Side-chain swaps in a minibinder against a carboxymuconolactone decarboxylase family protein

The target is a member of the carboxymuconolactone decarboxylase family. Its site is formed by the helix at the start of the chain, a later helical stretch and the adjoining loops, where hydrophobic side chains lie among charged ones.

The target's sequence is: MLDKIKKALEREPDEAADELLHEVERVTGEVPYILNFMRRTPDLLVARVLYENAVMREFKRLDPRTVELISVAVASALRCSHCTRMHIRVARRLGVSEEEIFDAILIASSLSNASVLAEATRSLEADGTQPCTVCDTTPPPEKKGRENGK

The starting binder, a helical design of 72 residues, is: GLSLMGIATDPEIVKEAGDSKEKLLEYIDILEEQARKEAEELGLSKKEEMRRAVLAAATLVWLAMLYRHAKN

Predicted starting complex, target first:
Amino acid sequence: MLDKIKKALEREPDEAADELLHEVERVTGEVPYILNFMRRTPDLLVARVLYENAVMREFKRLDPRTVELISVAVASALRCSHCTRMHIRVARRLGVSEEEIFDAILIASSLSNASVLAEATRSLEADGTQPCTVCDTTPPPEKKGRENGK
Amino acid sequence: GLSLMGIATDPEIVKEAGDSKEKLLEYIDILEEQARKEAEELGLSKKEEMRRAVLAAATLVWLAMLYRHAKN
């Protein structure tokens, strides 16, 4: 594995970049736009792909399906449709169910919702006062006539 | 002594590695040895030792290439 990094650095940069882009396409089914753009700076492209592989695919403590579910959730929250599509494809190839993929999206949705509410209510309070005290998610009791007897 | 990630992110090492492929390769060997030393001290498996070495080496490569690109 470390030898792969050393060998990539010893190769001619244009050759190393082309080989890495071919491998990215083989594994993920496409070459992301930014990697095609970075082909113009092949040393930087090679370094980025090696770093991404080190983080995402090589010697991970998290199993591959866990990594892809996290990736789907993060990409969804960031609203990167390209990243979301690519990671869903990889998750499917690893045998992640459609239900699990949607659950990852729902987690991203839930946290995005919380972020919108928190940010907007800080702006509503303007003077930096206490956080929203009604953010306790305990539902109100459905006692008859109590609060809706208004 | 610098830790593994301390070496991989040190500004002077990054500059040297960005300016010379030979220095970059030398620092990758240094990171490998540092990862071995830390793994021995911490009782880590060979798999975890290698994971740390690969991540540190990839980090240094990325920073060195960013420095080289930004310098030009």
């Amino acid at each position: 594995m470390l030898d792969k990094i050393k060998k990539a650095l010893e190769r001619e940069p244009d050759e190393a970049a082309d080989e890495l882009l071919h491998e990215v396409e083989r594994v993920t089914g496409e070459v992301p736009y930014i990697l095609n753009f970075m082909r113009r700076t092949p040393d930087l492209l090679v370094a980025r792909v090696l770093y991404e592989n080190a983080v995402m695919r090589e010697f991970k403590r998290l199993d591959p399906r866990t990594v892809e579910l996290i990736s789907v959730a993060v990409a969804s929250a960031l609203r990167c449709s390209h990243c979301t599509r690519m990671h869903i494809r990889v998750a499917r190839r690893l045998g992640v169910s459609e239900e699990e993929i949607f659950d990852a999206i729902l987690i991203a949705s839930s946290l995005s919702n919380a972020s919108v509410l928190a940010e907007a209510t800080r702006s509503l309070e303007a003077d930096g006062t206490q956080p929203c005290t009604v953010c306790d998610t305990t539902p109100p009791p459905e006692k008859k006539g109590r609060e809706n007897g208004k | 002594g610098l830790s593994l990630m301390g070496i991989a992110t040190d500004p002077e090492i990054v500059k040297e590695a960005g300016d010379s492929k030979e220095k970059l390769l030398e620092y990758i060997d240094i990171l490998e040895e540092q990862a071995r030393k830390e793994a021995e001290e911490l009782g880590l498996s060979k798999k975890e030792e290698m994971r740390r070495a690969v991540l540190a080496a990839a980090t240094l490569v990325w920073l060195a290439m960013l420095y080289r690109h930004a310098k030009n």

Every structure and effect described here is computed by a predictive model, and none is measured. At the start, the binder's third helix lies against target Leu2, Lys6 and Leu9, while its fourth runs from target Phe59 and Arg61 to target Thr41 and Leu44. Each variant is made from the running best, initially this starting design.

Does Ile28→Val reduce the binder's predicted affinity for the target? No, it seems steady. Binder Ile28, in the third helix, rests against target Leu2 and Lys6. The shorter valine keeps only Lys6, while binder Leu25 picks up target Glu10. A small trim appears tolerable, but it is not carried forward.

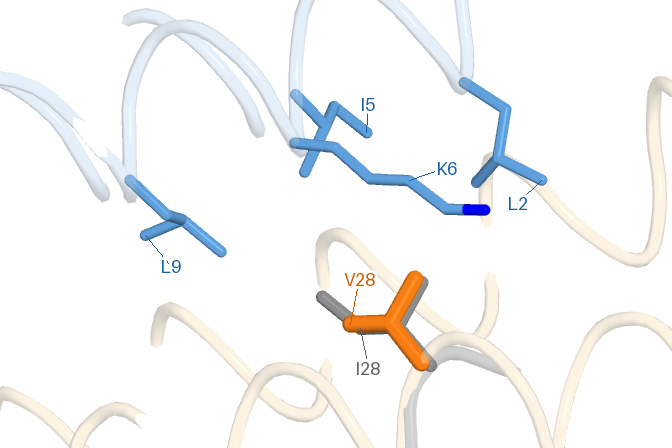
Ile28→Val is shown with the old side chain in gray, the new one in orange, and target Leu2, Ile5, Lys6 and Leu9 in blue. Only one of the repeated predictions is pictured each time, with dashes for its possible hydrogen bonds; the text follows the consensus of the predictions, so the two can differ.

Is the Ala57→Arg variant expected to keep, gain or lose binding? It is likely to lose a great deal. Binder Ala57, in the fourth helix, just grazes target Leu2 and Ile5. With arginine the model cannot place the binder reliably, perhaps because a long, charged side chain fits poorly in a tight hydrophobic space.

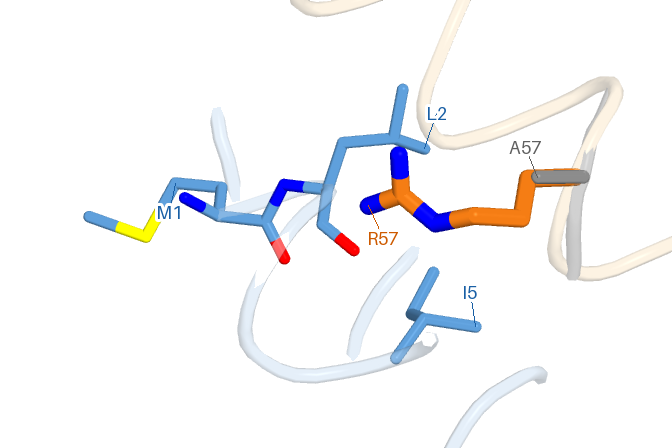
Ala57→Arg is laid onto the earlier design's pose, beside target Met1, Leu2 and Ile5.

If the running best acquires Met65→Trp, which way does predicted binding move? Downward, most likely. Binder Met65 reaches from the fourth helix to target Asp43, Leu44 and Ala47. The variant has no trustworthy docked arrangement to inspect, but a rigid indole may be unable to settle where flexible methionine does.

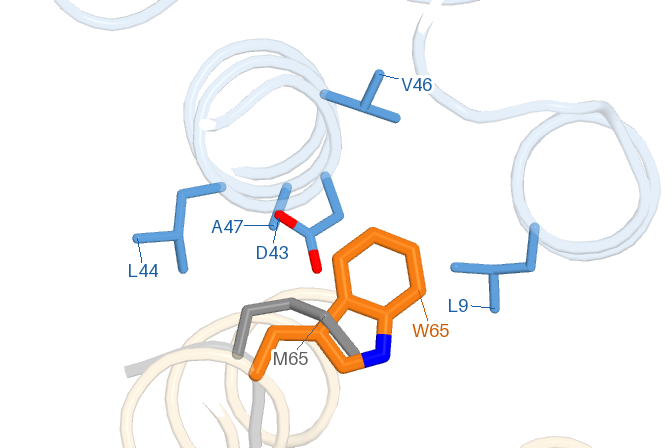
Met65→Trp is shown with target Leu9, Asp43, Leu44, Val46 and Ala47.

Which word fits the Lys46→Glu variant's predicted binding, stronger or weaker? Neither; it is about equal. This fourth-helix position has no lasting contact with the target in either form, which probably explains why reversing its charge matters little. Binder Trp62 loses contact with target Met38 at no evident cost, and the running best stays.

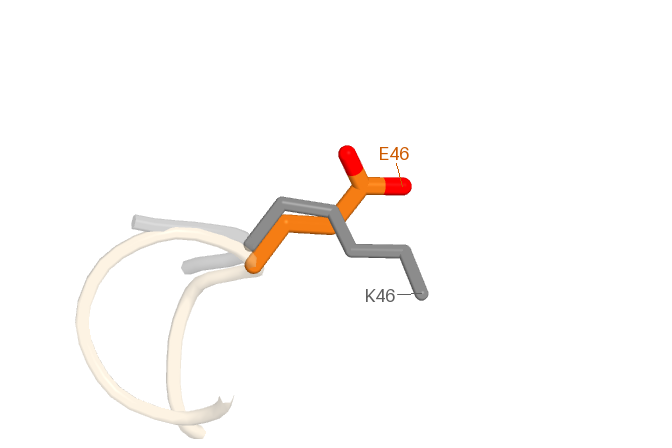
Lys46→Glu is shown with no target residue close enough to draw.

Does Asp29→Asn + Lys47→Phe + Arg51→Met reduce predicted affinity? Yes, it seems to fall sharply. Beforehand, binder Asp29 in the third helix forms a salt bridge with target Lys6. In the fourth, binder Lys47 brushes target Phe59, and binder Arg51 lies against target Phe59 and Arg61. Afterward the binder's placement is uncertain. Removing the acid's charge could contribute, but no single swap can be blamed.

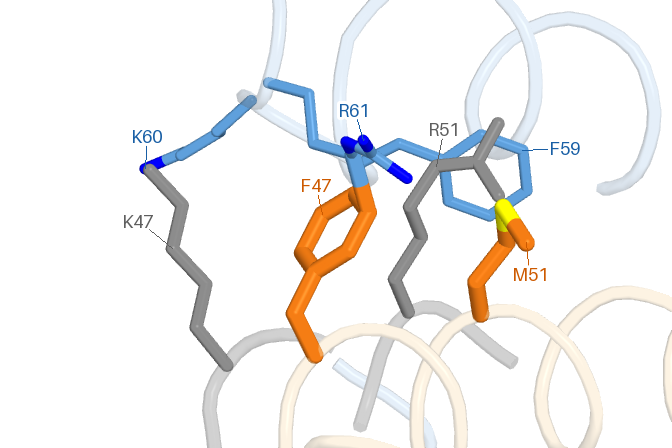
Arg51→Met + Lys47→Phe is shown with target Phe59, Lys60 and Arg61.

Should we expect the Ala57→Ile variant to keep, gain or lose binding? It is likely to lose binding. Alanine's light touch on target Leu2 and Ile5 again gives way to a complex the model cannot settle. Isoleucine is hydrophobic like those neighbors, so its setback, though smaller than arginine's, suggests that room is limited at binder position 57.

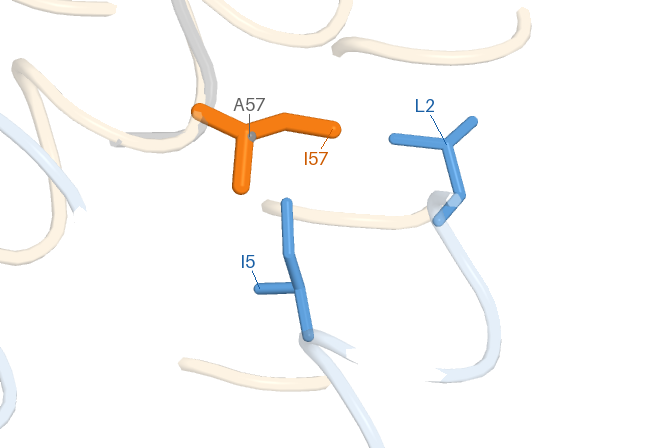
Ala57→Ile is shown beside target Leu2 and Ile5.

Suppose the running best takes on Asp19→Asn: where does modelled binding go? Probably nowhere. Neither the acid nor the amide at this second-helix position holds a contact with the target, so the charge seems unimportant to the interface. The starting design remains the running best.

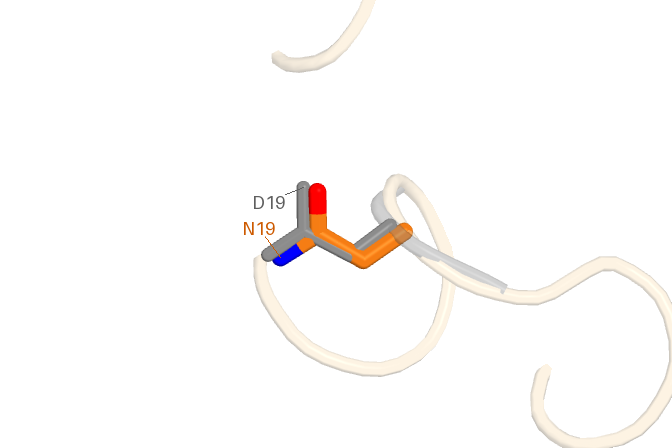
Asp19→Asn is shown with no target residue within drawing range.

Is the Lys47→Arg variant predicted to bind more strongly or more weakly? More strongly. Where lysine only skims target Phe59, arginine packs against it, plausibly because its flat guanidinium group suits an aromatic ring. Binder Ala53 also gains target Leu2, and binder Val54 gains target Ala54. The improvement comes even though binder Arg51 now nears the like charge of target Lys60, binder Glu32 loses its salt bridge to target Lys6, and binder Trp62 leaves target Met38. This variant becomes the running best.

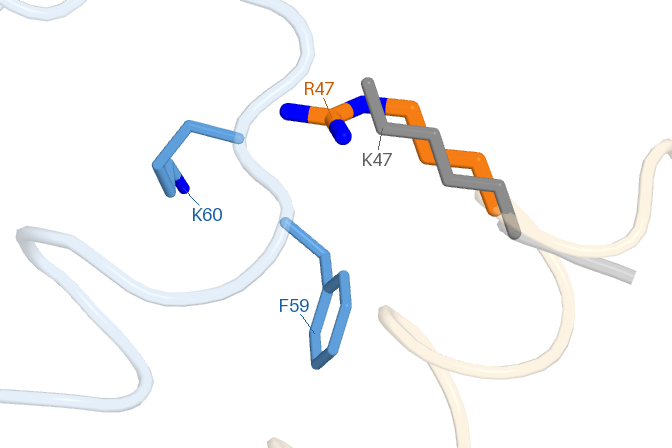
Lys47→Arg is shown with target Phe59 and Lys60.

Does Leu63→Gln lower the computed affinity? No, it seems to increase. This fourth-helix position turns from hydrophobic to polar, but neither side chain steadily touches the target, so the contacts do not explain the gain. The swap is carried forward alongside binder Arg47.

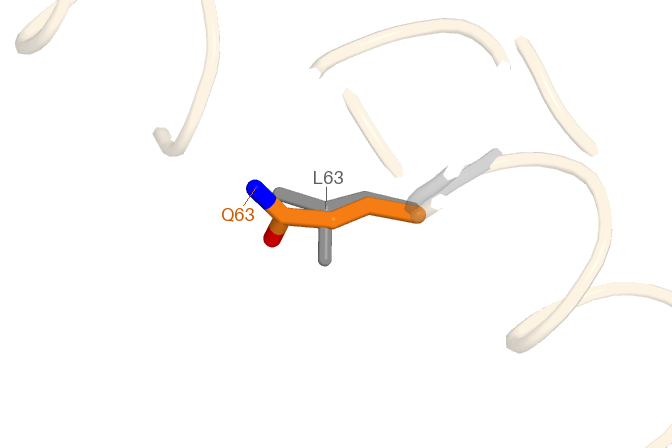
Leu63→Gln is shown with no target residue near enough to appear.

What is expected of Met50→Glu + Val54→Asn + His69→Ala: binding kept, gained or lost? Lost, most likely, and by a wide margin. All three sit in the fourth helix. Binder Met50 covers target Met1 and Phe59, whereas glutamate hardly reaches Met1. Binder Val54 nestles among target Leu2, Ala54, Glu58 and Phe59, whereas asparagine makes only glancing contacts. Binder His69 meets target Thr41, Asp43 and Leu44 and hydrogen-bonds to Asp43, whereas alanine merely brushes Leu44.

Binder Arg47 also comes off target Phe59, and the return of the salt bridge from binder Glu32 to target Lys6 does not compensate. Thinner packing at both ends of the helix is a reasonable explanation, though each swap's share is unknown.

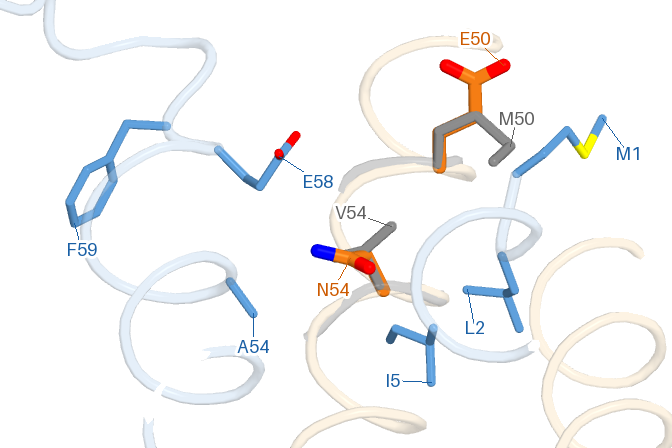
Val54→Asn + Met50→Glu is shown with target Met1, Leu2, Ile5, Ala54, Glu58 and Phe59.

If the running best acquires Leu4→Val + Ile7→Arg + Arg68→Lys, in which direction does predicted binding move? Upward, most likely. Binder positions 4 and 7, in the first helix, have no stable target contact before or after. In the fourth helix, lysine at 68 preserves arginine's salt bridge with target Asp43, and binder Leu55 gains packing against target Val55. That contact may help, but the benefit cannot be assigned to one swap. All three enter the running best.

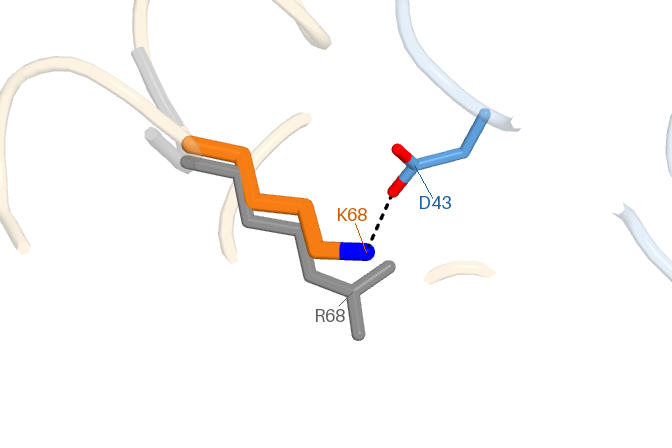
Arg68→Lys is shown with target Asp43.

Stronger or weaker: what is the prediction for Ile28→Thr + Arg51→Ile + Leu55→Asp? Weaker. Threonine at binder position 28 only grazes target Leu2 and Lys6, where isoleucine packs. Isoleucine at binder position 51 keeps target Phe59 and removes a positive charge near target Lys60 and Arg61. Aspartate at binder position 55 trades packing against target Ala54 and Val55 for a salt bridge with target Lys60. The charges look better matched, so lost packing, including that of binder Arg47 on target Phe59, may outweigh them.

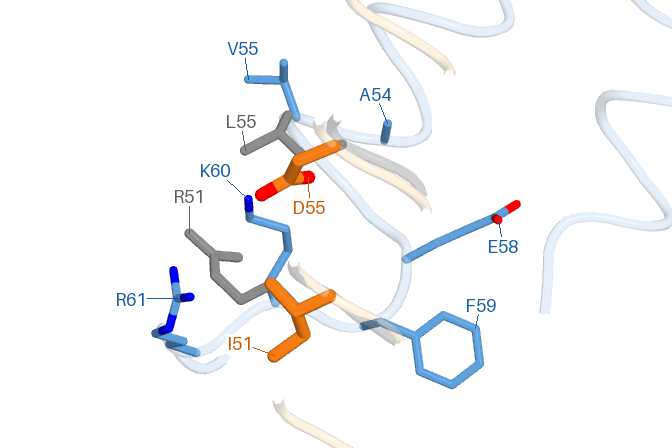
Arg51→Ile + Leu55→Asp is shown with target Ala54, Val55, Phe59, Lys60 and Arg61.

Does Arg51→Ala reduce the modelled affinity? Yes, it seems to decrease. Alanine removes the like charge near target Lys60 and Arg61 and touches Lys60, but gives up target Phe59. Binder Arg47 and Met50 lose that ring too. The long arginine side chain may support a cluster around target Phe59 that is worth more than any repulsion costs.

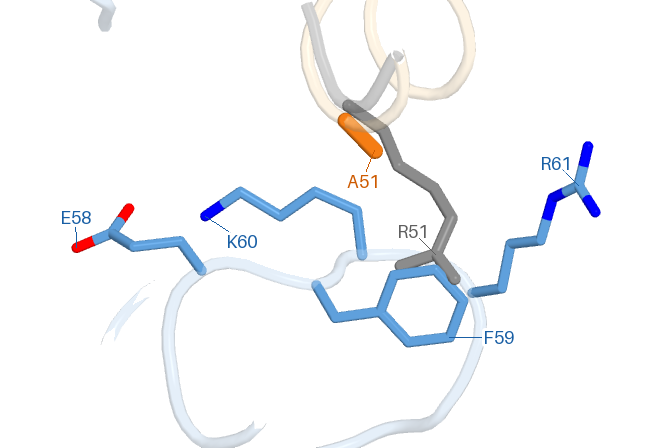
Arg51→Ala is shown with target Glu58, Phe59, Lys60 and Arg61.

Is Ile28→Leu + Arg47→Tyr + Val54→Trp expected to keep, gain or lose binding? It is likely to lose binding. Leucine at binder position 28 keeps target Lys6 but drops Leu2. Tyrosine preserves both arginine's packing against target Phe59 and its hydrogen bond to the backbone of target Lys60. Tryptophan retains valine's partners and adds target Met1, Lys4, Ile5 and Ala54, while binder Leu55 loses target Val55. The large ring may disturb the neighboring fit, but these contacts do not identify the cause.

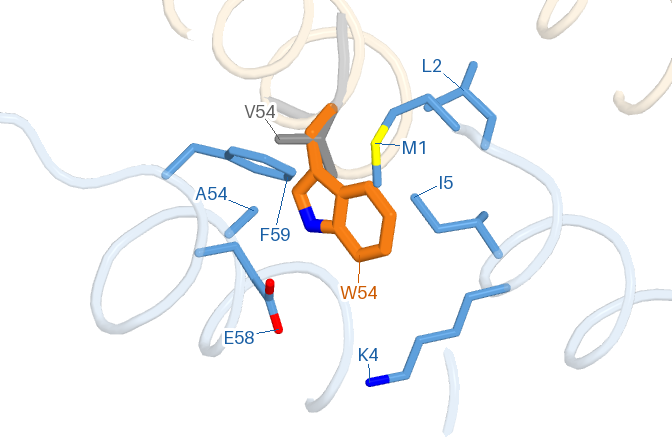
Val54→Trp is shown with target Met1, Leu2, Lys4, Ile5, Ala54, Glu58 and Phe59.

With Leu42→Lys added to the running best, where would predicted binding move? It probably stays flat. Neither residue at this third-helix position engages the target steadily. Binder Arg47 loses its hydrogen bond to the backbone of target Lys60, which suggests that this bond is dispensable. The swap is not kept.

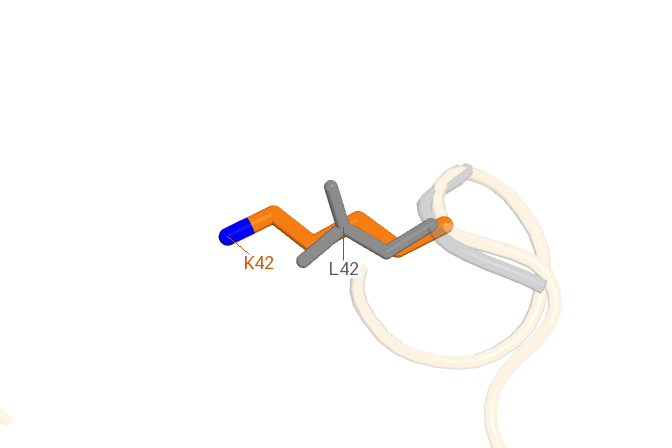
Leu42→Lys is shown with no target residue close enough to include.

Does the Leu44→Tyr variant come out stronger or weaker in computed binding? Neither; it is about equal. Binder position 44 lies in a loop and makes no persistent target contact with either side chain, so the added ring presumably has nothing on the target to grip. The running best is unchanged.

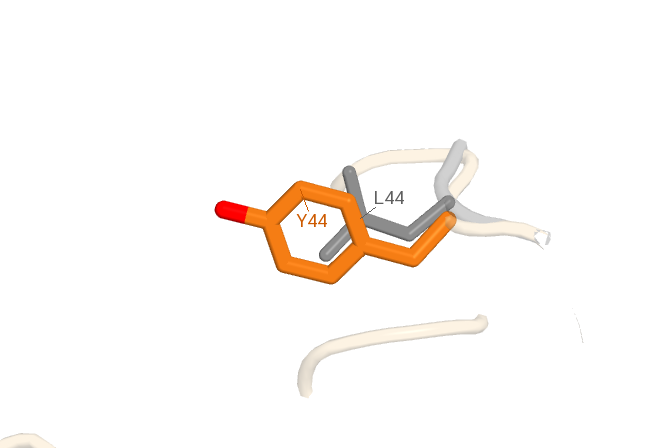
The binder's Leu44→Tyr is shown with no target residue in drawing range.

Does Leu55→Met cost any predicted affinity? No, affinity seems steady. Methionine lies against target Ala54 and Val55 just as leucine does, and binder Ala58 gains contact with target Tyr51. Hydrophobic side chains of similar size appear interchangeable here, and the running best retains leucine.

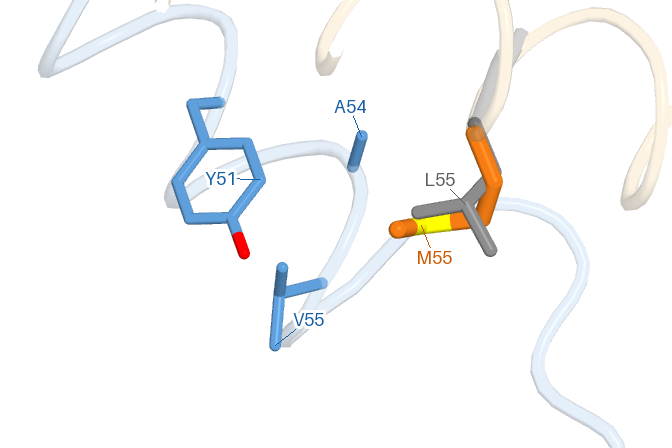
Leu55→Met is shown with target Tyr51, Ala54 and Val55.

Would the Val54→Thr variant be expected to keep, gain or lose binding? It is likely to keep it. Threonine holds on to target Glu58 but no longer packs against target Leu2 or Phe59. Its branched shape resembles valine's, so compact size may matter more here than those particular contacts. The swap is not carried forward.

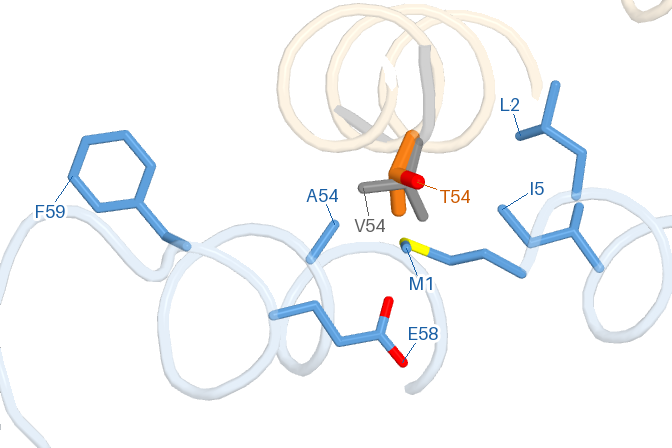
Val54→Thr is shown with target Met1, Leu2, Ile5, Ala54, Glu58 and Phe59.

The best design overall carries Leu4→Val + Ile7→Arg + Lys47→Arg + Leu63→Gln + Arg68→Lys. It is predicted to bind far better than the start, and its interface is modelled with confidence.

Its sequence is: GLSVMGRATDPEIVKEAGDSKEKLLEYIDILEEQARKEAEELGLSKREEMRRAVLAAATLVWQAMLYKHAKN

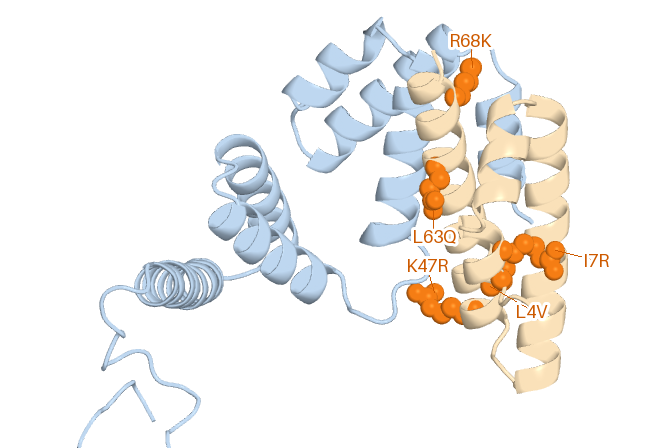
The whole final complex is shown with the target in pale blue, the binder in pale orange and the side chains that differ from the start as orange spheres.

The predictions favor a binder that surrounds target Phe59 with long side chains: Arg47, Met50 and Arg51. Arginine does better than lysine at binder position 47 and better than alanine at 51, despite the target's nearby positive charges. Beside them, binder Glu48 pairs with target Arg61, binder position 54 accepts a compact valine or threonine, and position 55 accepts leucine or methionine.

Farther along the fourth helix, the favored design lays hydrophobic Val61, Trp62, Met65 and Leu66 over the patch around target Leu44 and Ala47, with binder Lys68 and His69 as polar partners for target Asp43. On the third helix, binder Leu24, Leu25 and Ile28 cover target Leu2, Lys6 and Leu9, with valine tolerated at 28. Binder Asp29 pairs with target Lys6, and binder Glu32 hydrogen-bonds to the backbone of target Met1 and Leu2. Away from the contacts, glutamine is preferred to leucine at binder position 63.

The predictions disfavor bulky replacements for binder Ala57, tryptophan in place of Met65, and cutting Arg51 back to alanine. With less certainty about the individual swaps, they also disfavor combinations that put tryptophan at binder position 54 or give up hydrophobic packing for polar side chains, even when a new salt bridge forms.